# Tuning an antibody against a retrotransposon gag domain

A phenylalanine, aromatic and oily, stands out on a mostly helical face of the retrotransposon gag domain-containing protein from Dorcoceras hygrometricum. An antibody Fv against this face was altered one mutant at a time, each built on the best design so far, the template. All structures and binding outcomes here came from computation, not experiment.

Target sequence: MREMGVVISWESFRTTFHQEYTLESYYNTKEREFVNLVQGNLKVAEYARQFSSLLSYAPHVANQEWTKQSRFLRGLRPDLFQLVLAGSPSNYAEAVDRTIDI

Starting Fv: VH: QVQLKQSDAELVKPGASVKISCKASGYIFELSLEHWVKQKPEQGLDWIGYIFESYGSTKYNEKFKDKVTLTADKSSSTASMHLNSLTSEDSAVYFCKRQEIPGQYWGQGTTLTVSS VL: DILMTQSHKFMSTSVGDRVSITCKASQDISYYVAWYQQKPGRSPKVLIYSMNRRHTGVPDRFTGSGSGTDFTLTISNVQSEDLTDYFCQQYYRVLLTFGVGTKLELK

A model of the two together, with the target as the first chain:
């Protein structure tokens, strides 16, 4: 640590600690927003935008295409999900494509 | 994973009504659609309609809207098709097809014979 | 209504051959076509969806191809169990429509 040539002051230490704590709290807040995200009253385009925006805070979902697609579809309004199902999708990727085309 | 069991073959007289049932078992997704399809010998398949099990909402092919009523009982995982005022033109094999994501599942078919 | 036309009701082949079954849609349906196999007295079995994607458990000898309105199911190295009925289906629109089928027979 001292080998890096950085002078560590009390103020520098406090600043670094507060930044790390604040960043963890921000990520926890964003991850909670993702877990709670549903389409609700949102238009499909806005739901998709928010889903994409929050996805980076849930790497266990973001890193698996199947999980990502399934979570997106499960958050749709029931009436839209009915239309997607009525289109006879054969897999999650096709179902997502149909949602976006609507 | 999902299995669909349809009711047994029916032999009925013209003018009667019949109910064909389709029961799902196994690992069942709560949100699904049940499509119904008619197949006459040496003819193609005709789509009859669907029912969205969770809300009971339906859509019918116009050709069948006065012939067919679709219902679903969520507690028993059973969809049913009611055909009224039967004629010889209604003699066919009827299939239910359960649409989930990502899967589709077909019942074994129910043969309906309308004969005087 | 989207009409699905299979121009050949019957096609003759031999075990080990390669055969192509065609289907034409009355309008552009993108890639929303499925192919089914149906043996006598049984329910349809999906082989291909999304034009060229094989359903789980379907042998590699079944392949799908096409574009927009013209679609093909190809069976390479035909086996005796493949000598049955095949039909296409569009699912571009909810009002599902099906080809009348092509029966694959022994030459």
């Amino acid at each position: 640590m001292r080998e890096m040539g950085v002078v560590i002051s009390w103020e520098s230490f406090r600043t670094t600690f507060h930044q790390e704590y604040t960043l963890e709290s921000y990520y926890n807040t964003k991850e909670r927003e993702f877990v709670n995200l549903v389409q609700g009253n949102l238009k499909v385009a806005e739901y998709a935008r928010q889903f994409s925006s929050l996805l980076s805070y849930a790497p266990h979902v973001a890193n698996q295409e199947w999980t990502k697609q399934s979570r997106f579809l499960r958050g749709l309004r029931p009436d839209l999900f009915q239309l997607v199902l009525a289109g006879s999708p054969s897999n999650y990727a096709e179902a997502v494509d149909r949602t976006i085309d609507i | 994973q999902v299995q669909l069991k349809q009711s047994d073959a029916e032999l009925v007289k013209p003018g009667a009504s019949v109910k064909i049932s389709c029961k799902a078992s196994g690992y069942i997704f709560e949100l699904s659609l049940e499509h119904w399809v008619k197949q006459k010998p040496e003819q193609g398949l005709d789509w009859i309609g669907y029912i969205f099990e969770s809300y009971g909402s339906t859509k019918y092919n116009e050709k069948f809207k006065d012939k067919v009523t679709l219902t679903a009982d969520k507690s028993s995982s059973t969809a049913s098709m009611h055909l009224n005022s039967l004629t010889s033109e209604d003699s066919a094999v009827y299939f239910c097809k359960r649409q989930e994501i990502p899967g589709q599942y077909w019942g074994q078919g129910t043969t309906l014979t309308v004969s005087s | 209504d989207i009409l699905m036309t299979q121009s050949h009701k019957f096609m003759s082949t031999s075990v080990g051959d390669r055969v192509s079954i065609t289907c034409k849609a009355s309008q552009d349906i993108s890639y929303y076509v499925a192919w089914y196999q149906q043996k006598p007295g049984r329910s349809p079995k999906v082989l291909i969806y999304s034009m060229n994607r094989r359903h789980t458990g379907v042998p590699d000898r079944f392949t799908g191809s096409g574009s927009g309105t013209d679609f093909t199911l190809t069976i390479s190295n035909v086996q005796s169990e493949d000598l049955t009925d095949y039909f296409c289906q569009q699912y571009y629109r909810v009002l599902l429509t099906f080809g009348v089928g092509t029966k694959l027979e022994l030459k």

Numbering runs sequentially along each chain. Antibody residues are marked heavy-chain or light-chain, and the residues they contact are the target's. Initially, the heavy chain covered the target's Phe81, Leu85 and Ala86, while the light chain met Glu94, Asp97 and Arg98.

## Heavy-chain Phe52 to asparagine

The first mutant put asparagine in place of heavy-chain Phe52, which lay against Gln82 and Leu85. It ranked worse, and the template stayed. No reliable pose emerged; a small polar amide probably covered this oily patch poorly.

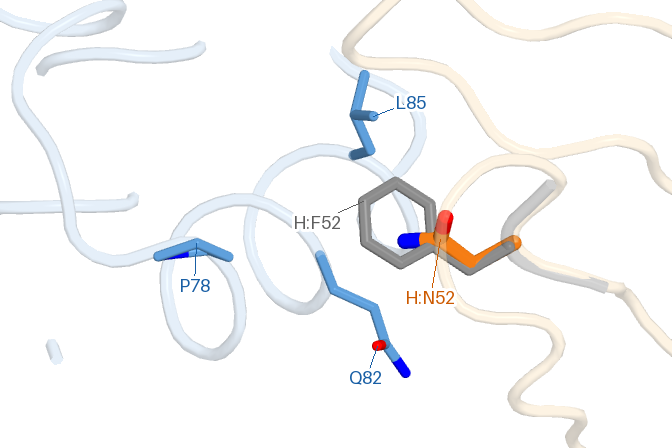
Heavy-chain Asn52 (orange) and the old phenylalanine (gray), overlaid in the template's pose near target Gln82 and Leu85 (blue). Each close-up shows one of several predicted models, with close polar atoms joined by dashes; only those that persist from model to model count as bonds in the text.

## Heavy-chain Ser57 to asparagine, light-chain Val94 to methionine

Asparagine went in place of heavy-chain Ser57, which hydrogen-bonded to Gln82, and methionine in place of light-chain Val94, which touched Ala86. The pair was expected to hurt and was dropped. The complex could not be modelled with confidence, leaving the cause open.

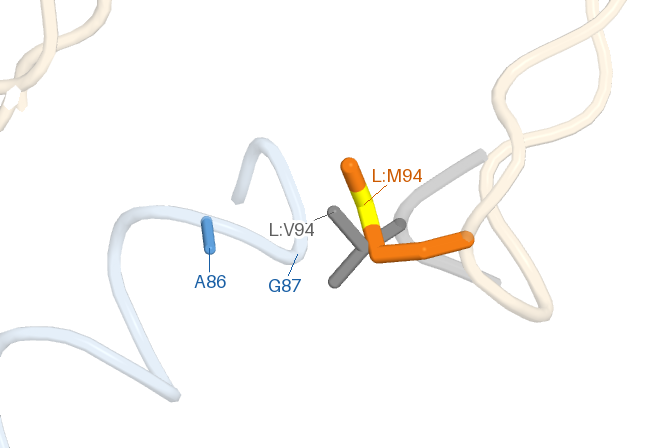
Light-chain methionine in place of Val94, overlaid in the template's pose near target Ala86 and Gly87.

## Heavy-chain Gln99 to tyrosine

Heavy-chain Gln99, in CDR-H3, rested on Leu85, Ser88 and Pro89 and hydrogen-bonded to the Pro89 backbone. Tyrosine in its place ranked better and entered the template. It kept those contacts and added a hydrogen bond to Gln69, although heavy-chain Tyr50 lost its bond to Gln82. The ring likely suited the leucine and proline while extending a polar tip.

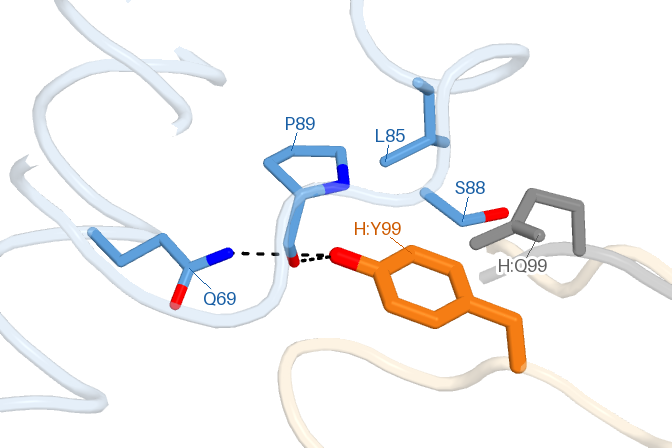
Heavy-chain tyrosine in place of Gln99, with target Gln69, Leu85, Ser88 and Pro89.

## Heavy-chain Phe52 to leucine, light-chain Tyr91 to serine

This mutant had leucine in place of heavy-chain Phe52, then touching Leu85, and serine in place of light-chain Tyr91, which hydrogen-bonded to Ser90, Glu94 and, through its backbone, Arg98. It was computed to be highly favorable, and both swaps were carried forward.

The leucine settled against Phe81 and Gln82. The serine sat against Gly87, keeping the backbone bond to Arg98 and adding a side-chain bond. Heavy-chain His35 also gained a bond to the Ala86 backbone. Smaller side chains may have allowed a closer fit, but neither swap was tested alone.

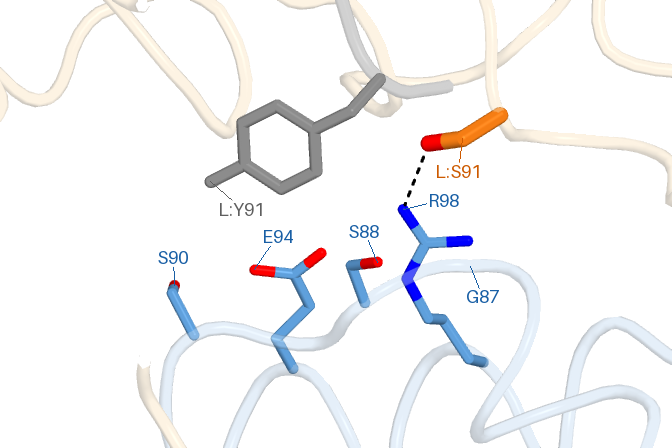
Light-chain serine in place of Tyr91, with target Gly87, Ser90, Glu94 and Arg98.

## Heavy-chain Gln104 to tyrosine, light-chain Ser30 to methionine

Tyrosine was put in place of heavy-chain Gln104, which leaned on Ser88, and methionine in place of light-chain Ser30, which had no lasting contact. The mutant ranked far worse and was discarded. The methionine reached Asp101, but the tyrosine only grazed Ser88 and Ser90, and light-chain Tyr32 lost its bond to the Arg98 backbone. Added bulk may have disturbed these polar edges.

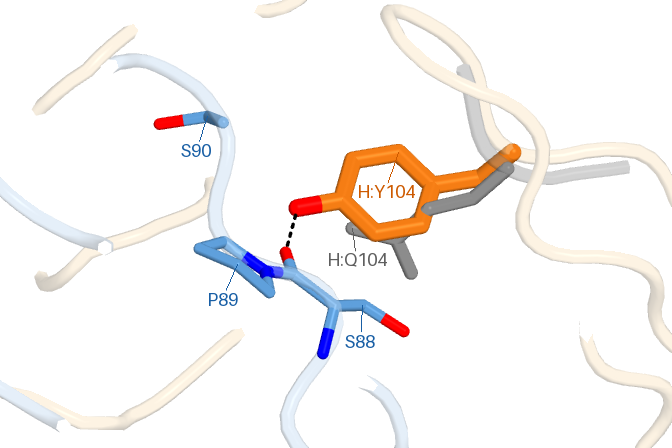
Heavy-chain tyrosine in place of Gln104, with target Ser88, Pro89 and Ser90.

## Heavy-chain Pro102 to arginine

Heavy-chain Pro102 only brushed Gln69, Pro89 and Ser90. Arginine in its place was expected to hurt badly, so proline stayed. No dependable pose was found. Proline may have held CDR-H3 in shape, or a long, charged side chain may not have fitted.

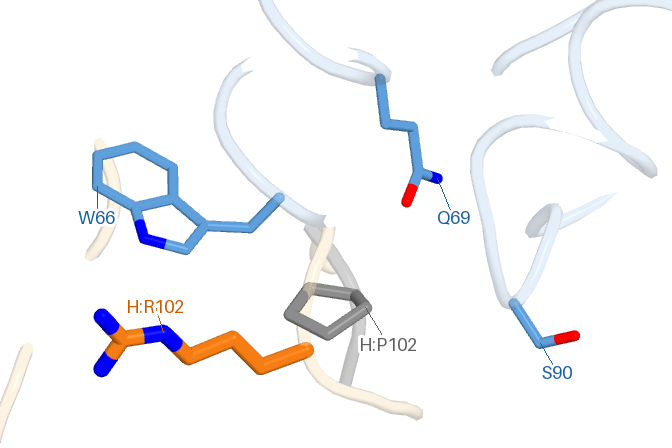
Heavy-chain arginine in place of Pro102, overlaid in the template's pose near target Trp66, Gln69 and Ser90.

## Heavy-chain Ile101 to proline

Next came proline in place of heavy-chain Ile101, which packed against Gln69, Ser70 and Leu73. The ranking hardly moved, and the template was retained. Proline merely skimmed Gln69, suggesting that isoleucine's contacts added little or that a stiffer loop offset their loss.

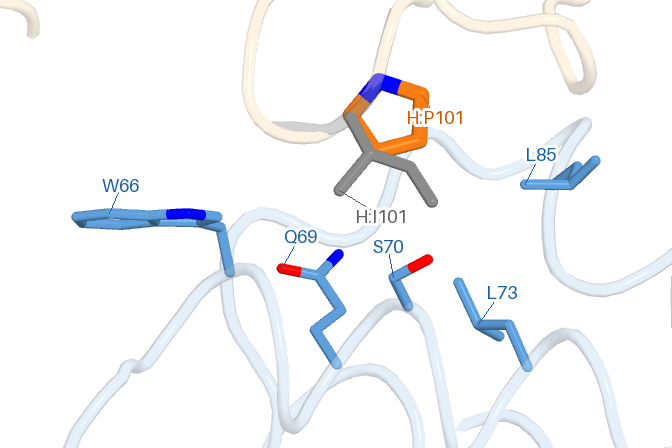
Heavy-chain proline in place of Ile101, with target Gln69, Ser70 and Leu73.

## Heavy-chain Tyr99 to valine and Gln104 to asparagine, light-chain Leu96 to tryptophan

Valine went in place of heavy-chain Tyr99, which spanned Gln69, Leu85, Ser88 and Pro89, and asparagine in place of heavy-chain Gln104, beside Ser88. Tryptophan stood in place of light-chain Leu96, which grazed Ala86. The combination was computed to be unfavorable and was set aside.

The asparagine hydrogen-bonded to Ser88, and the tryptophan made only glancing contact. Valine still touched Leu85 and Ser88 but lost the bonds to Gln69 and Pro89, a plausible though unproven cause.

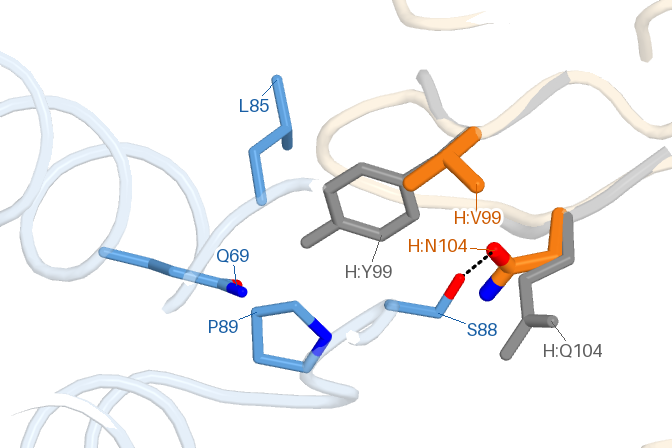
Heavy-chain valine in place of Tyr99 and asparagine in place of Gln104, with target Gln69, Leu85, Ser88 and Pro89.

## Heavy-chain Tyr50 to glutamine, light-chain Ser91 to histidine and Val94 to isoleucine

Glutamine was tried in place of heavy-chain Tyr50, which bonded to Gln82 and covered Ala86. Histidine went in place of light-chain Ser91, against Gly87 and Arg98, and isoleucine in place of light-chain Val94, now on Leu83. This mutant ranked worse and was not kept.

Both light-chain replacements preserved their contacts, and the histidine added a bond to the Gly87 backbone. The glutamine bonded to the Gln82 backbone but left Ala86, as did the bond from heavy-chain His35. A looser hold around Ala86 may have outweighed the gains.

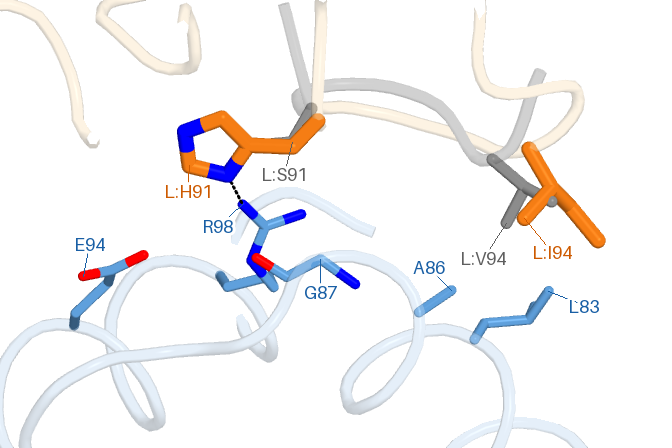
Light-chain histidine in place of Ser91 and isoleucine in place of Val94, with target Leu83, Gly87 and Arg98.

## Light-chain Tyr49 to asparagine, Ser50 to lysine and Leu96 to isoleucine

The light chain received asparagine in place of Tyr49, which lay on Ser90, lysine in place of Ser50, which bonded to Glu94, and isoleucine in place of Leu96, near Ala86. These swaps were computed to be strongly unfavorable and were abandoned. Lysine might seem a natural partner for glutamate, but without a trustworthy pose no single swap could be blamed.

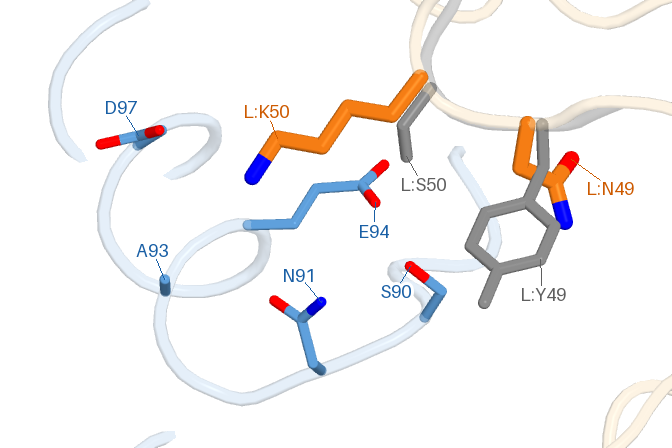
Light-chain lysine in place of Ser50 and asparagine in place of Tyr49, overlaid in the template's pose near target Ser90 and Glu94.

## Heavy-chain Leu52 to isoleucine, light-chain Tyr32 to phenylalanine

Isoleucine went in place of heavy-chain Leu52, against Phe81 and Gln82, and phenylalanine in place of light-chain Tyr32, which hydrogen-bonded to Asp101 and the Arg98 backbone. Together they were expected to hurt, and the template stood. The isoleucine traded Phe81 for Leu85. The phenylalanine packed against Glu94 and Arg98 but, lacking a hydroxyl, made neither bond. Either loss could have mattered.

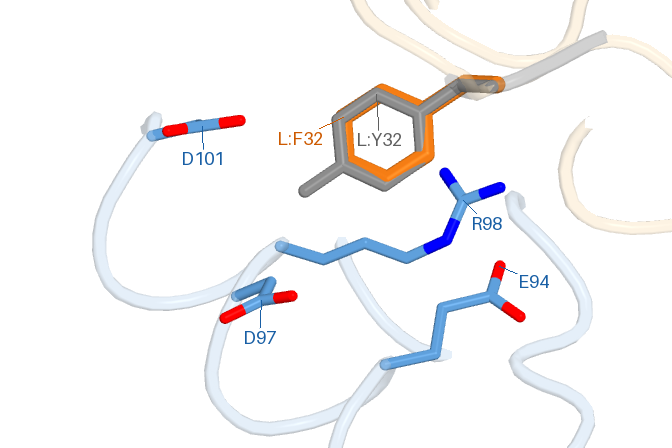
Light-chain phenylalanine in place of Tyr32, with target Glu94, Arg98 and Asp101.

## Heavy-chain Ser32 to alanine and Ile101 to proline

The heavy chain took alanine in place of Ser32, which had no stable contact, and proline in place of Ile101, against Gln69, Ser70 and Leu73. The computed effect was neutral, and neither was adopted. Alanine stayed clear of the target and proline touched Leu73, again suggesting a tolerant position.

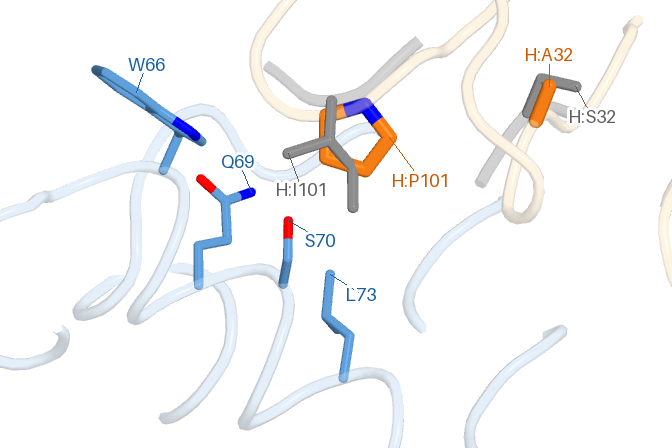
Heavy-chain proline in place of Ile101 and alanine in place of Ser32, with target Gln69, Ser70 and Leu73.

## Heavy-chain Ser57 to tyrosine and Gln104 to asparagine

This heavy chain carried tyrosine in place of Ser57, by now just brushing Gln82, and asparagine in place of Gln104, on Ser88. It ranked about level with the template, which remained. The tyrosine reached Pro78 and Gln82 and the asparagine bonded to Ser88, yet these contacts brought no evident predicted gain.

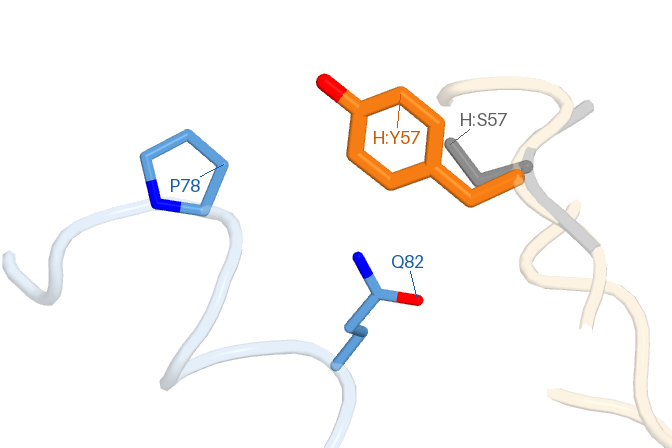
Heavy-chain tyrosine in place of Ser57, with target Pro78 and Gln82.

## Heavy-chain Tyr99 to lysine, light-chain Ser91 to proline

Lysine was placed in place of heavy-chain Tyr99, which bonded to Gln69 and Pro89, and proline in place of light-chain Ser91, which bonded to Arg98. The pair ranked far worse and was rejected. No credible pose formed. Lysine may have brought charge against the nonpolar Leu85 and Pro89, while proline lacked serine's hydroxyl.

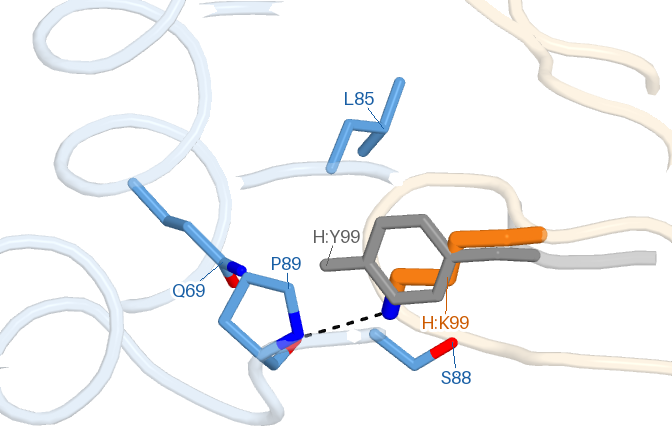
Heavy-chain lysine in place of Tyr99, overlaid in the template's pose near target Gln69, Leu85 and Pro89.

## Heavy-chain Phe29 to tyrosine, Ser57 to threonine and Ile101 to methionine

The heavy chain received tyrosine in place of Phe29, which had no persistent contact, threonine in place of Ser57, at the edge of Gln82, and methionine in place of Ile101, against Gln69, Ser70 and Leu73. The set was expected to help, and all three joined the template.

The tyrosine and methionine both packed against Trp66. The methionine also hydrogen-bonded to it through its own backbone and kept isoleucine's contacts, while the threonine still only skimmed Gln82. Covering the large tryptophan ring was the likeliest source of the shared gain.

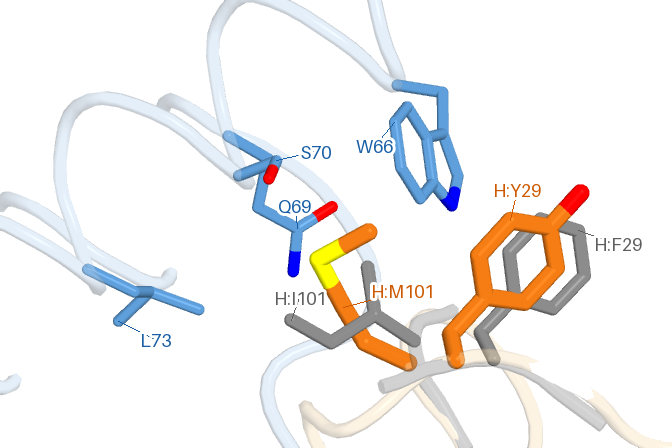
Heavy-chain methionine in place of Ile101 and tyrosine in place of Phe29, with target Trp66, Gln69, Ser70 and Leu73.

## Light-chain Arg93 to serine

Light-chain Arg93 made only faint contact with Asp101. Serine in its place was computed to be very unfavorable, so arginine remained. The serine had no lasting contact, and heavy-chain Leu33 and His35 lost their packing on Leu85 and bond to Ala86, respectively. Lost attraction to the acidic Asp101 may have contributed, but the contacts did not explain so large an effect.

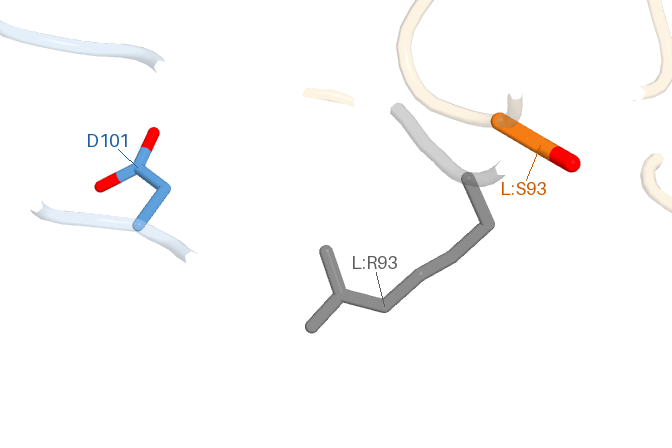
Light-chain serine in place of Arg93, with target Asp101.

## The resulting design

The best design combined heavy-chain Tyr29, Leu52, Thr57, Tyr99 and Met101 with light-chain Ser91. It ranked far better than the start, with a confidently predicted interface.

Final Fv: VH: QVQLKQSDAELVKPGASVKISCKASGYIYELSLEHWVKQKPEQGLDWIGYILESYGTTKYNEKFKDKVTLTADKSSSTASMHLNSLTSEDSAVYFCKRYEMPGQYWGQGTTLTVSS VL: DILMTQSHKFMSTSVGDRVSITCKASQDISYYVAWYQQKPGRSPKVLIYSMNRRHTGVPDRFTGSGSGTDFTLTISNVQSEDLTDYFCQQSYRVLLTFGVGTKLELK

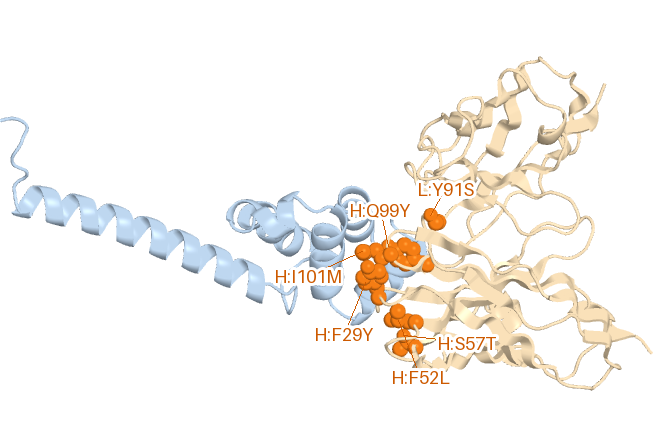
The whole final complex, with the target pale blue, the antibody pale orange and the changed side chains as orange spheres.

## What the predictions favored at this site

On the heavy chain, the predictions favored nonpolar cover for the target's Phe81, Leu85 and Ala86, supplied by Leu31, Leu33, Tyr50 and Leu52, with His35 bonding to the target's backbone. Heavy-chain position 99 suited a tyrosine that could lie on Pro89 and bond to Gln69. Heavy-chain Tyr29 and Met101, favored as part of a set, extended the cover to Trp66.

On the light chain, they favored hydroxyls facing the target's charged helix: Tyr31 at Asp97, Tyr32 at Arg98 and Asp101, Ser50 at Glu94, and a small Ser91 at Arg98.

The clearest swaps to avoid, each unfavorable alone, were asparagine at heavy-chain 52, arginine at heavy-chain 102 and serine at light-chain 93. The last two showed that even residues with little target contact could matter greatly to predicted binding.